# Mutating a nanobody against an archaeal UPF0212 protein

The nanobody covered a surface made mostly of β-strands on its target, the UPF0212 protein ENP88_05795 from Archaeoglobi. Alanine, valine, isoleucine and leucine side chains lay there among threonines and residues of both charges.

Target sequence: MPDYIVAVQVGWIVKKVKSVEDAIRIAIAEAGKKLSPDLSFVRINVGTLDCPKCGSTFKSAFLVSKTALVGLVLEMKVFNAQSKEHAERIAKREIGKRMPNIAIEVLDVKEI

Starting nanobody: EVQLVESGGGLVQAGGSLRLSCVASGIDFLSYNLAWYRQPPGNERDWVATIRYRKIYYADSVKGRFTVSRDNAKNTLYLQMNSLEPEDTATYYCWDRNNEIWGQGTLVTVSS

Modelled complex:
Amino acid sequence: MPDYIVAVQVGWIVKKVKSVEDAIRIAIAEAGKKLSPDLSFVRINVGTLDCPKCGSTFKSAFLVSKTALVGLVLEMKVFNAQSKEHAERIAKREIGKRMPNIAIEVLDVKEI
Amino acid sequence: EVQLVESGGGLVQAGGSLRLSCVASGIDFLSYNLAWYRQPPGNERDWVATIRYRKIYYADSVKGRFTVSRDNAKNTLYLQMNSLEPEDTATYYCWDRNNEIWGQGTLVTVSS
């Protein structure tokens, strides 16, 4: 009966952009297209980074010479999984099918 | 609606321990970007610790003495404070960074 939410991180490259804000918007849109239609329920956000010294945060997006690297967080509900580990495997497999050749890191899993 | 309620504060002698709780409601698990802050009497709020997903970051002044944990089933964030010193005397606040909501605070007094 347990349902889970799995958060994973992927790195997304956006070329020919002039601002971080545009890069984030494009990365979210492109990732959403890769997940559509079967995984359109997955929420997509830009990730954040923390300063370990002062607690400040900033978005995980970096622009160098019109090319940006955007850290995206994908939040996927997994219904009726046997365990947290099972939910993680399901999320990685389903997202990986739609995003081949992209490394997927599990950030967290929560039973709901 | 997002609500944060801290508890567990009190009077303790130097060298003692306390565990603070922050019960969160109205927050999705993966939007959980919570922090502990503290406000010493007559001073501004200082960052203590942040939890985002499975990652936890601490201010240098509390590393090794304070530990953050959470119970996802209870939507509760904990701050275990060991080896308390008089300079740890403050009102401790839980803060939801995503919704910019503060709790009401819980007073910790560490006597010599």

Numbering is sequential along each chain and follows no antibody scheme. At the start, the binder's CDR1 loop lay by target Ile5, Ala7, Arg43 and Lys110, CDR2 reached target Asp50 and Asp108, and CDR3 met target Gly55 and Thr57.

Each variant was made from the best design so far, called the baseline, and compared with it. All structures and binding effects here were computed, and would need confirming by experiment.

## 1. Asn99 to Asp

Asn99 to Asp was a probable wash for predicted binding. Neither side chain made steady contact from this CDR3 position, so the added charge had no obvious partner. The mutation was not kept.

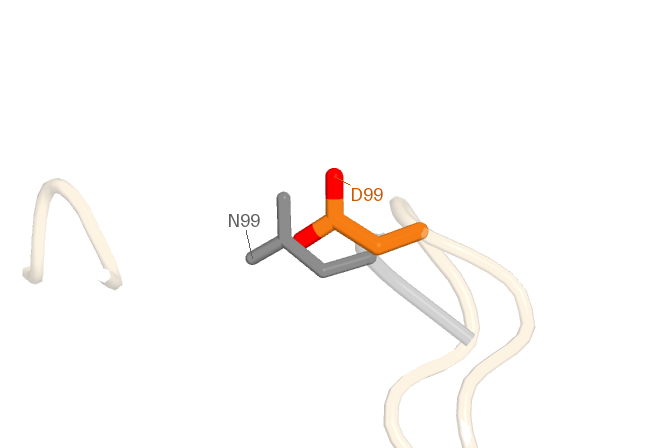
Asn99 to Asp, old side chain gray and new orange, with no target residue (blue in other close-ups) near enough to draw. Only one of the repeated predictions is pictured each time, with dashes for its possible hydrogen bonds; the discussion ignores those that don't recur across predictions.

## 2. Tyr53 to Lys

Against the baseline, Tyr53 to Lys likely lost on predicted binding. The CDR2 ring had rested on target Ala7, Leu107 and Asp108, whereas the variant could not be placed reliably. A flexible, charged chain was probably a poor cover for this largely nonpolar patch.

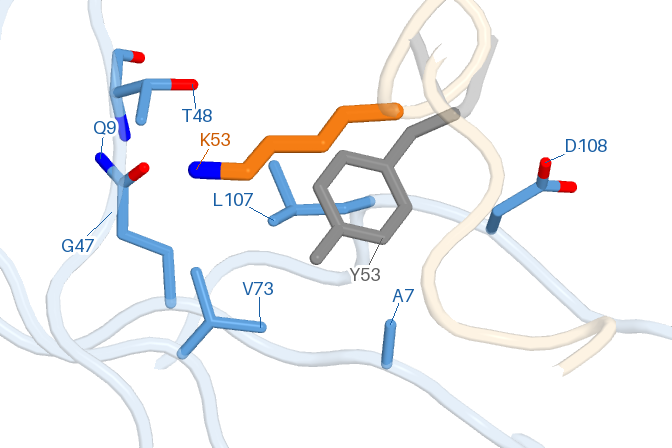
Tyr53 to Lys, overlaid on the earlier pose, near target Ala7, Leu107 and Asp108.

## 3. Arg97 to Leu

With Arg97 changed to Leu, computed binding dropped. This CDR3 arginine had hydrogen-bonded to the backbone of target Gly55 and lain against target Thr57. Leucine's shorter side chain cannot donate a hydrogen bond, which may explain why no dependable pose emerged.

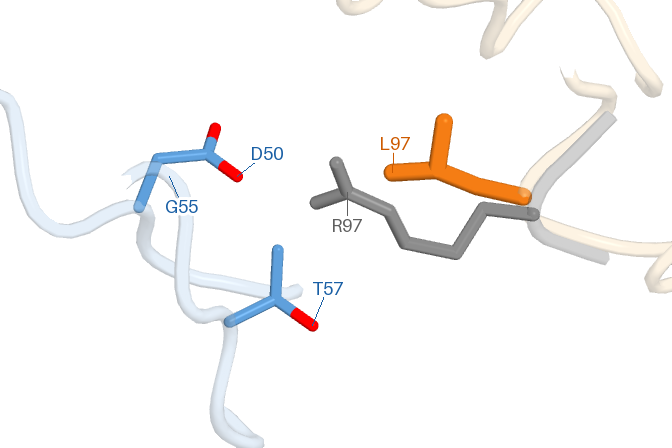
Arg97 to Leu, overlaid on the earlier pose, near target Asp50, Gly55 and Thr57.

## 4. Arg54 to Val

Arg54 to Val was modeled next, and it appeared to impair binding. From CDR2, arginine had formed salt bridges with target Glu88 and Asp108 and leaned on target Leu107. The variant's placement was uncertain, but valine has neither the charge nor the reach for such bridges.

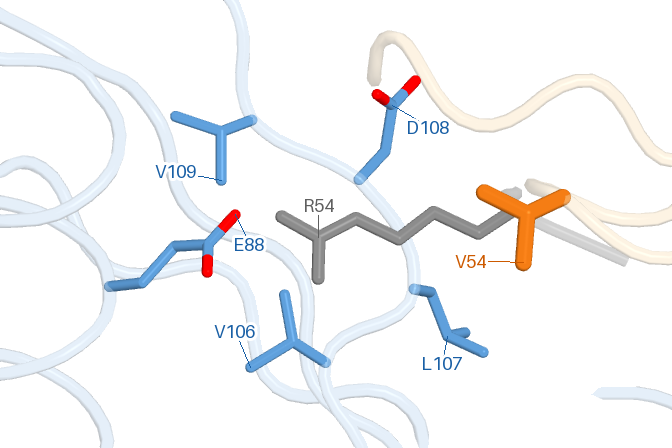
Arg54 to Val near target Glu88, Leu107 and Asp108.

## 5. Phe29 to Asn

Phe29 to Asn weakened predicted binding. The CDR1 ring had lain against target Lys110, whose long hydrocarbon stem can support an aromatic face. Small, polar asparagine presumably offered too little nonpolar surface, and the model settled on no clear arrangement.

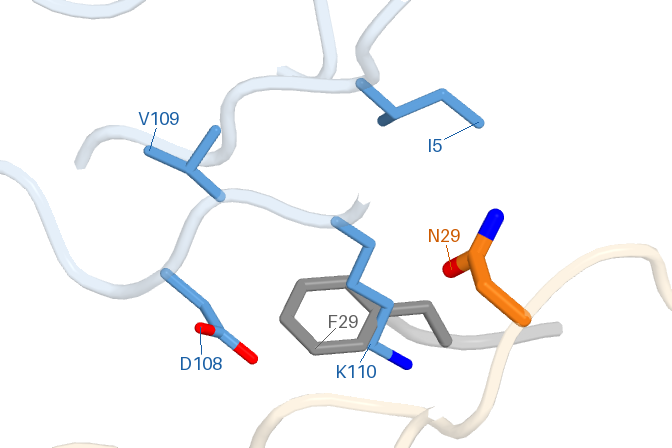
Phe29 to Asn near target Ile5, Asp108 and Lys110.

## 6. Arg54 to Phe

Arg54 to Phe was a probable impairment in the model. No trustworthy pose resulted. Phenylalanine supplied the bulk that valine lacked, suggesting that the missing ingredient was positive charge facing target Glu88 and Asp108.

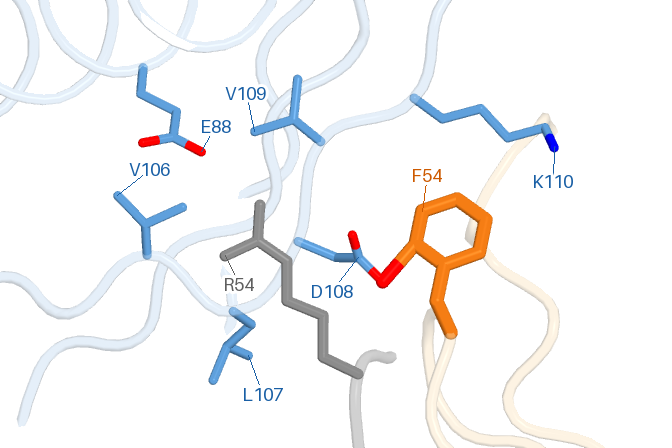
Arg54 to Phe near target Glu88, Leu107 and Asp108.

## 7. Asn33 to Tyr

Compared with the baseline, Asn33 to Tyr likely lost on computed binding. This CDR1 asparagine had no steady contact to lose, and the variant's position was unresolved, so contacts did not explain the result. The large ring may have crowded its surroundings.

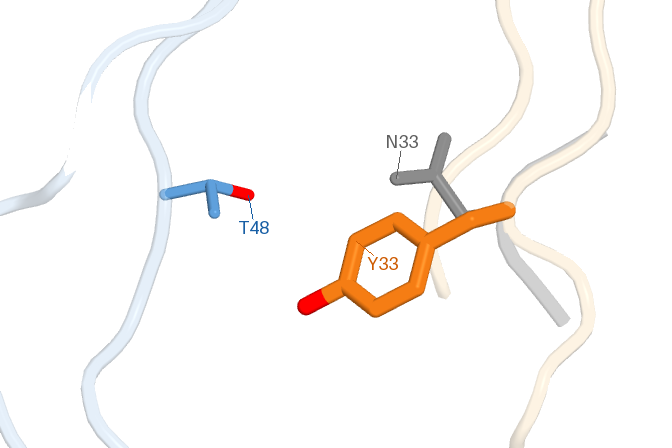
Asn33 to Tyr near target Thr48.

## 8. Tyr53 to Thr and Arg54 to Met

Given Tyr53 to Thr together with Arg54 to Met, predicted binding fell. The pair removed both the ring over target Ala7 and Leu107 and the charge facing target Glu88 and Asp108, leaving no reliable pose. Their separate effects could not be told apart.

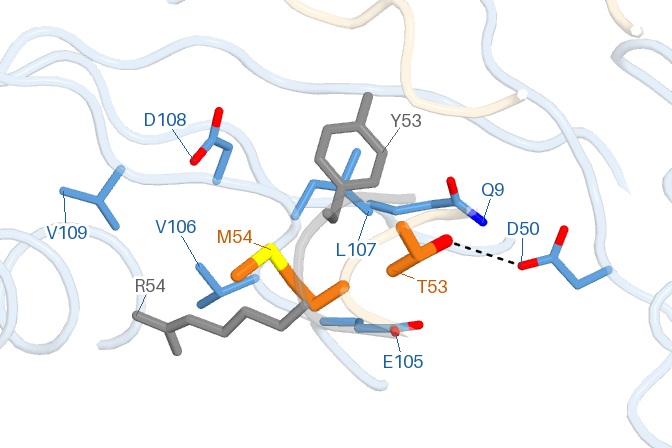
Tyr53 to Thr and Arg54 to Met near target Gln9, Leu107 and Asp108.

## 9. Phe29 to Arg

When Phe29 to Arg was modeled, it appeared to impair binding. The complex was poorly defined, but exchanging a neutral ring for a positive group beside target Lys110 plausibly traded packing for repulsion.

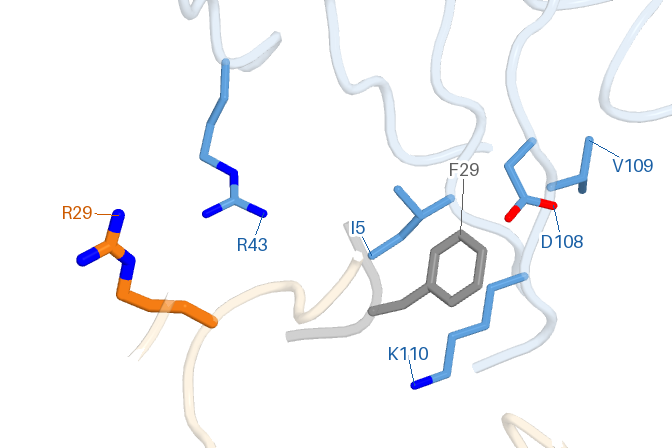
Phe29 to Arg, overlaid on the earlier pose, near target Ile5, Arg43 and Lys110.

## 10. Asn33 to Thr

Asn33 to Thr left predicted binding about unchanged. Threonine only grazed target Thr48, Asp50 and Thr57, while binder Arg97 lost its hydrogen bond to the backbone of target Gly55. A small polar residue seemed to fit where tyrosine had not, but it was not kept.

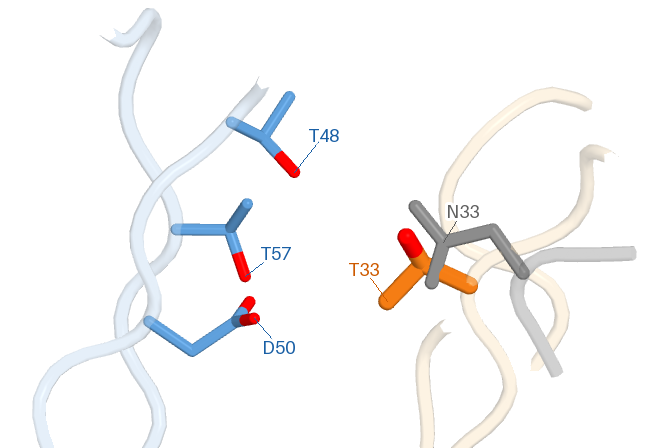
Asn33 to Thr near target Thr48, Asp50 and Thr57.

## 11. Arg52 to Thr

Arg52 to Thr was a probable setback for computed binding. This CDR2 arginine had made a hydrogen bond to target Thr48 and a salt bridge with target Asp50. Short, neutral threonine presumably could not replace them, and no convincing pose was found.

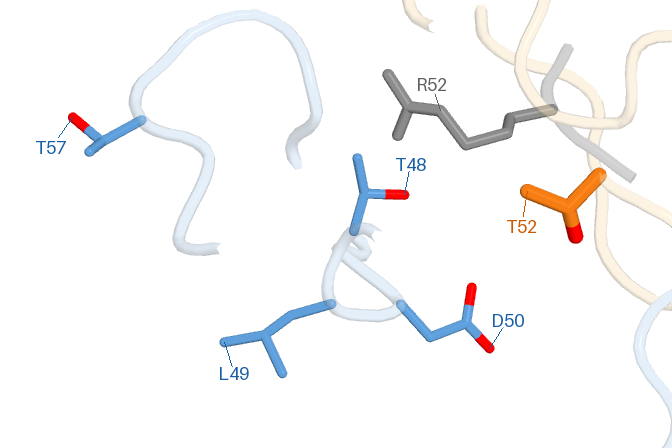
Arg52 to Thr near target Thr48, Leu49 and Asp50.

## 12. Phe29 to Gln

Against the baseline, Phe29 to Gln likely lost on modeled binding. The ring against target Lys110 was gone and the placement was doubtful. Glutamine is longer than asparagine and lacks arginine's charge, so their shared outcome pointed to a need for nonpolar surface.

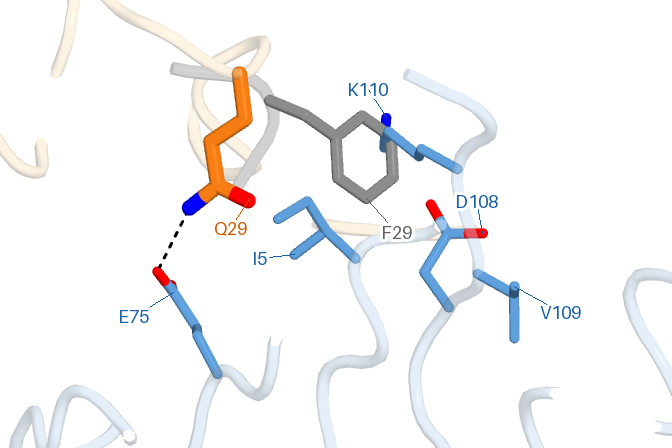
Phe29 to Gln near target Ile5, Glu75 and Lys110.

## 13. Lys55 to Arg

With Lys55 changed to Arg, expected binding stayed about level. The CDR2 lysine had no steady partner, whereas arginine formed a salt bridge with target Glu105. Binder Arg97 meanwhile lost its hydrogen bond to target Gly55, perhaps offsetting the gain. The starting design remained the baseline.

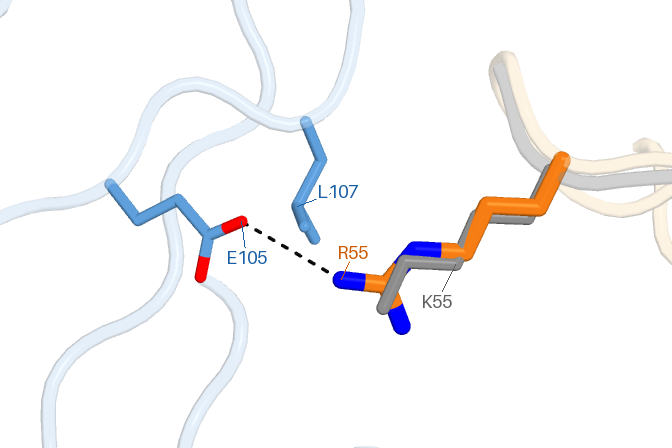
Lys55 to Arg near target Glu105 and Leu107.

## 14. Tyr53 to Phe and Tyr57 to Ile

Tyr53 to Phe and Tyr57 to Ile were modeled together, and they appeared to enhance binding. Binder Phe53 kept the contacts with target Ala7, Leu107 and Asp108 and added Val73. Also in CDR2, Ile57 still touched target Asp50 but gave up tyrosine's contact with target Pro52.

In CDR1, Phe29 gained target Ala7 and Leu30 gained target Arg43, although Asp28 came close to the like charge of target Glu75. A ring without a hydroxyl may have suited the nonpolar patch better, but neither mutation was tested alone. Both entered the new baseline.

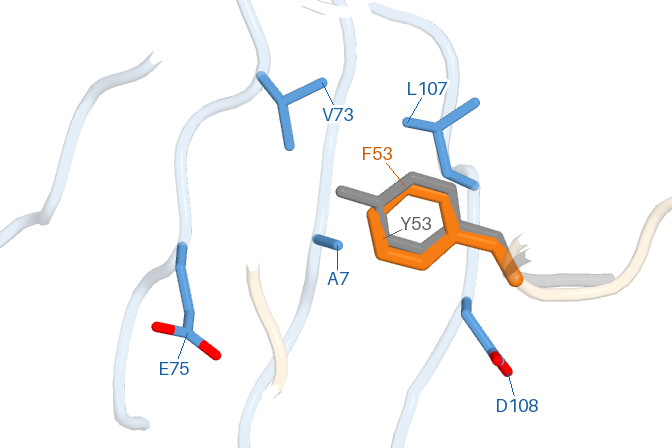
Tyr53 to Phe near target Ala7, Val73, Leu107 and Asp108.

## 15. Arg52 to Asp

Arg52 to Asp greatly weakened predicted binding. Arginine had hydrogen-bonded to both the backbone and side chain of target Thr48 and paired with target Asp50. The variant had no dependable pose. Reversing the charge probably turned attraction to that aspartate into repulsion.

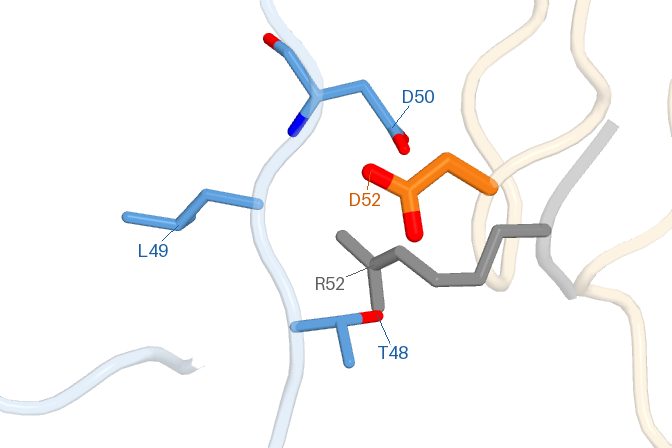
Arg52 to Asp, overlaid on the earlier pose, near target Thr48, Leu49 and Asp50.

## 16. Phe29 to Arg

Phe29 to Arg, repeated on the new baseline, was a probable large impairment in the model. By now the ring touched target Ile5, Ala7, Glu75, Asp108 and Lys110, and without it the binder could not be placed with confidence. This broader packing may explain why the loss was greater than before.

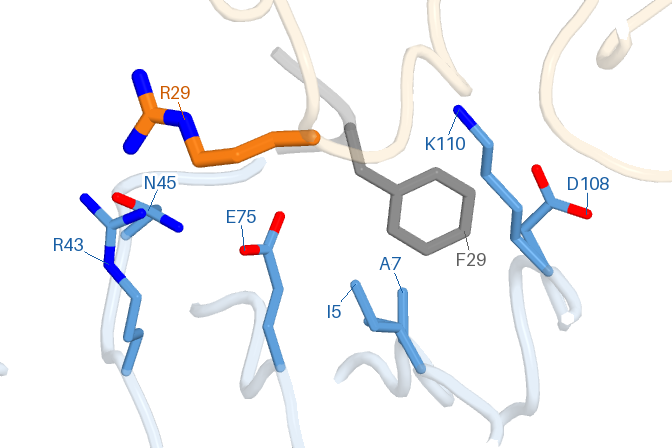
Phe29 to Arg near target Ile5, Ala7, Glu75 and Lys110.

## 17. Glu100 to Lys

Against the baseline, Glu100 to Lys likely won on predicted binding, and by a wide margin. Neither residue made steady contact from this CDR3 position. Elsewhere, binder Asn33 gained a hydrogen bond to target Asp50, binder Arg97 settled against that same aspartate, and binder Leu30 reached target Leu74. Framework Trp47 lost touch with target Cys54 and Gly55.

The effect seemed indirect: replacing a negative charge with a positive one may have eased the loop's approach to the region around target Asp50. Lys100 was carried forward.

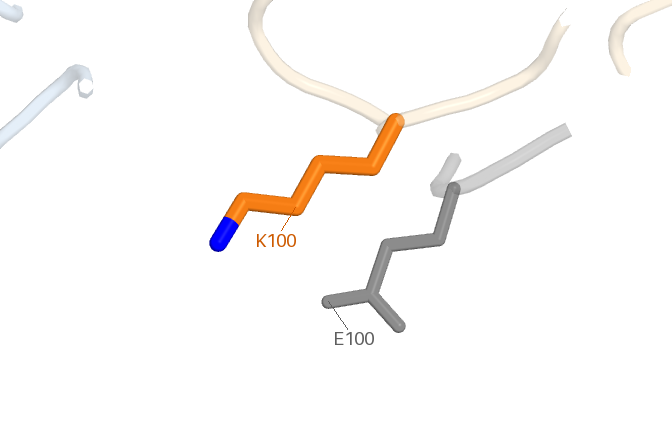
Glu100 to Lys, with no target residue near enough to draw.

## 18. Arg52 to Lys

Given Arg52 to Lys, computed binding rose. Lysine preserved the hydrogen bonds to target Thr48 and the salt bridge with target Asp50, and also pressed against that aspartate. Binder Arg54 gained a backbone-to-backbone hydrogen bond with target Leu107, while binder Arg97 lost contact with target Gly55.

Unlike threonine and aspartate, lysine retained the positive charge, and its smaller tip perhaps allowed a closer fit. Lys52 joined the baseline.

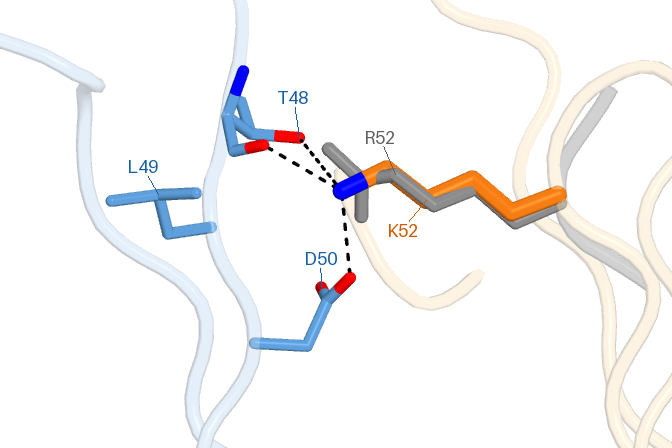
Arg52 to Lys near target Thr48, Leu49 and Asp50.

## 19. Arg97 to Ser

The mutation modeled here was Arg97 to Ser, and it appeared to impair binding severely. Arginine had by now formed a salt bridge with target Asp50 and lay against it, whereas serine merely brushed target Thr57.

Packing was also lost between binder Phe29, Leu30 and Lys52 and target Val109, Leu74 and Asp50, respectively. New contacts from framework Trp47 to target Pro52, Lys53 and Cys54 apparently did not compensate. As with leucine, the result suggested a need for a long, positive side chain, and Arg97 stayed.

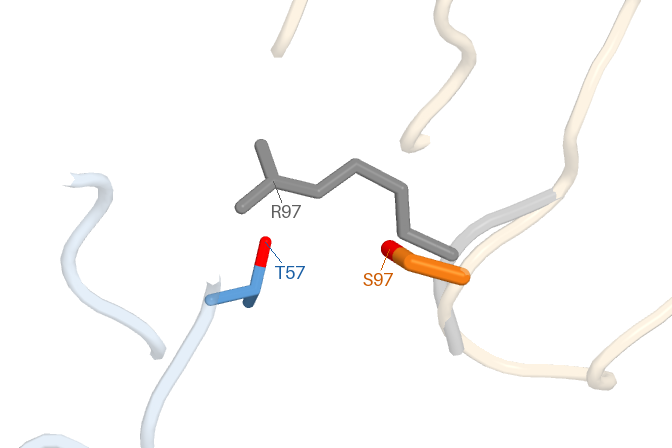
Arg97 to Ser near target Thr57, with the old binder overlaid on the new pose.

## What this target wants from a binder

The best design was variant 18, carrying Arg52 to Lys, Tyr53 to Phe, Tyr57 to Ile and Glu100 to Lys. It was predicted to bind far better than the starting nanobody, with a confidently modeled interface.

Final nanobody: EVQLVESGGGLVQAGGSLRLSCVASGIDFLSYNLAWYRQPPGNERDWVATIKFRKIIYADSVKGRFTVSRDNAKNTLYLQMNSLEPEDTATYYCWDRNNKIWGQGTLVTVSS

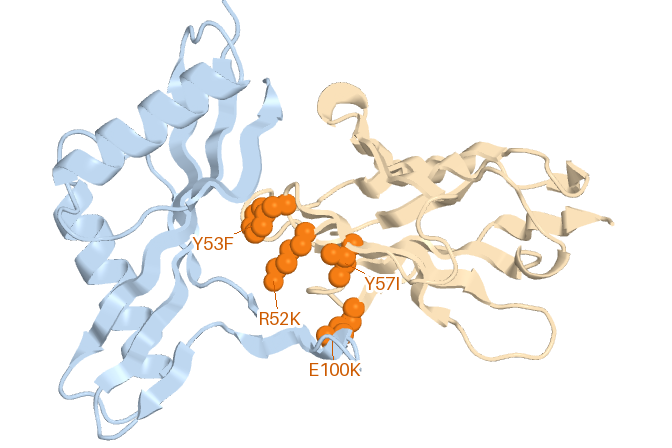
The final complex, with the target pale blue, the binder pale orange and side chains that differ from the start as orange spheres.

The predictions favored nonpolar cover for the target's strands. Binder Phe29 and Phe53, assisted by Leu30, spread over target Ile5, Ala7, Val73 and Leu107. The benefit of Phe53 was seen only together with binder Ile57.

They also favored long, positive side chains facing the target's acids: binder Lys52 and Arg97 at target Asp50, binder Arg54 at target Glu88, and the untested framework Arg70 at target Asp108. At binder position 100, lysine was much preferred to glutamate, and in the final model it hydrogen-bonded to target Thr57.

The changes to avoid, by these predictions, were polar or charged replacements for the rings at binder positions 29 and 53, loss of positive charge at 52, 54 or 97, and a bulky ring at 33, where a small polar residue sufficed.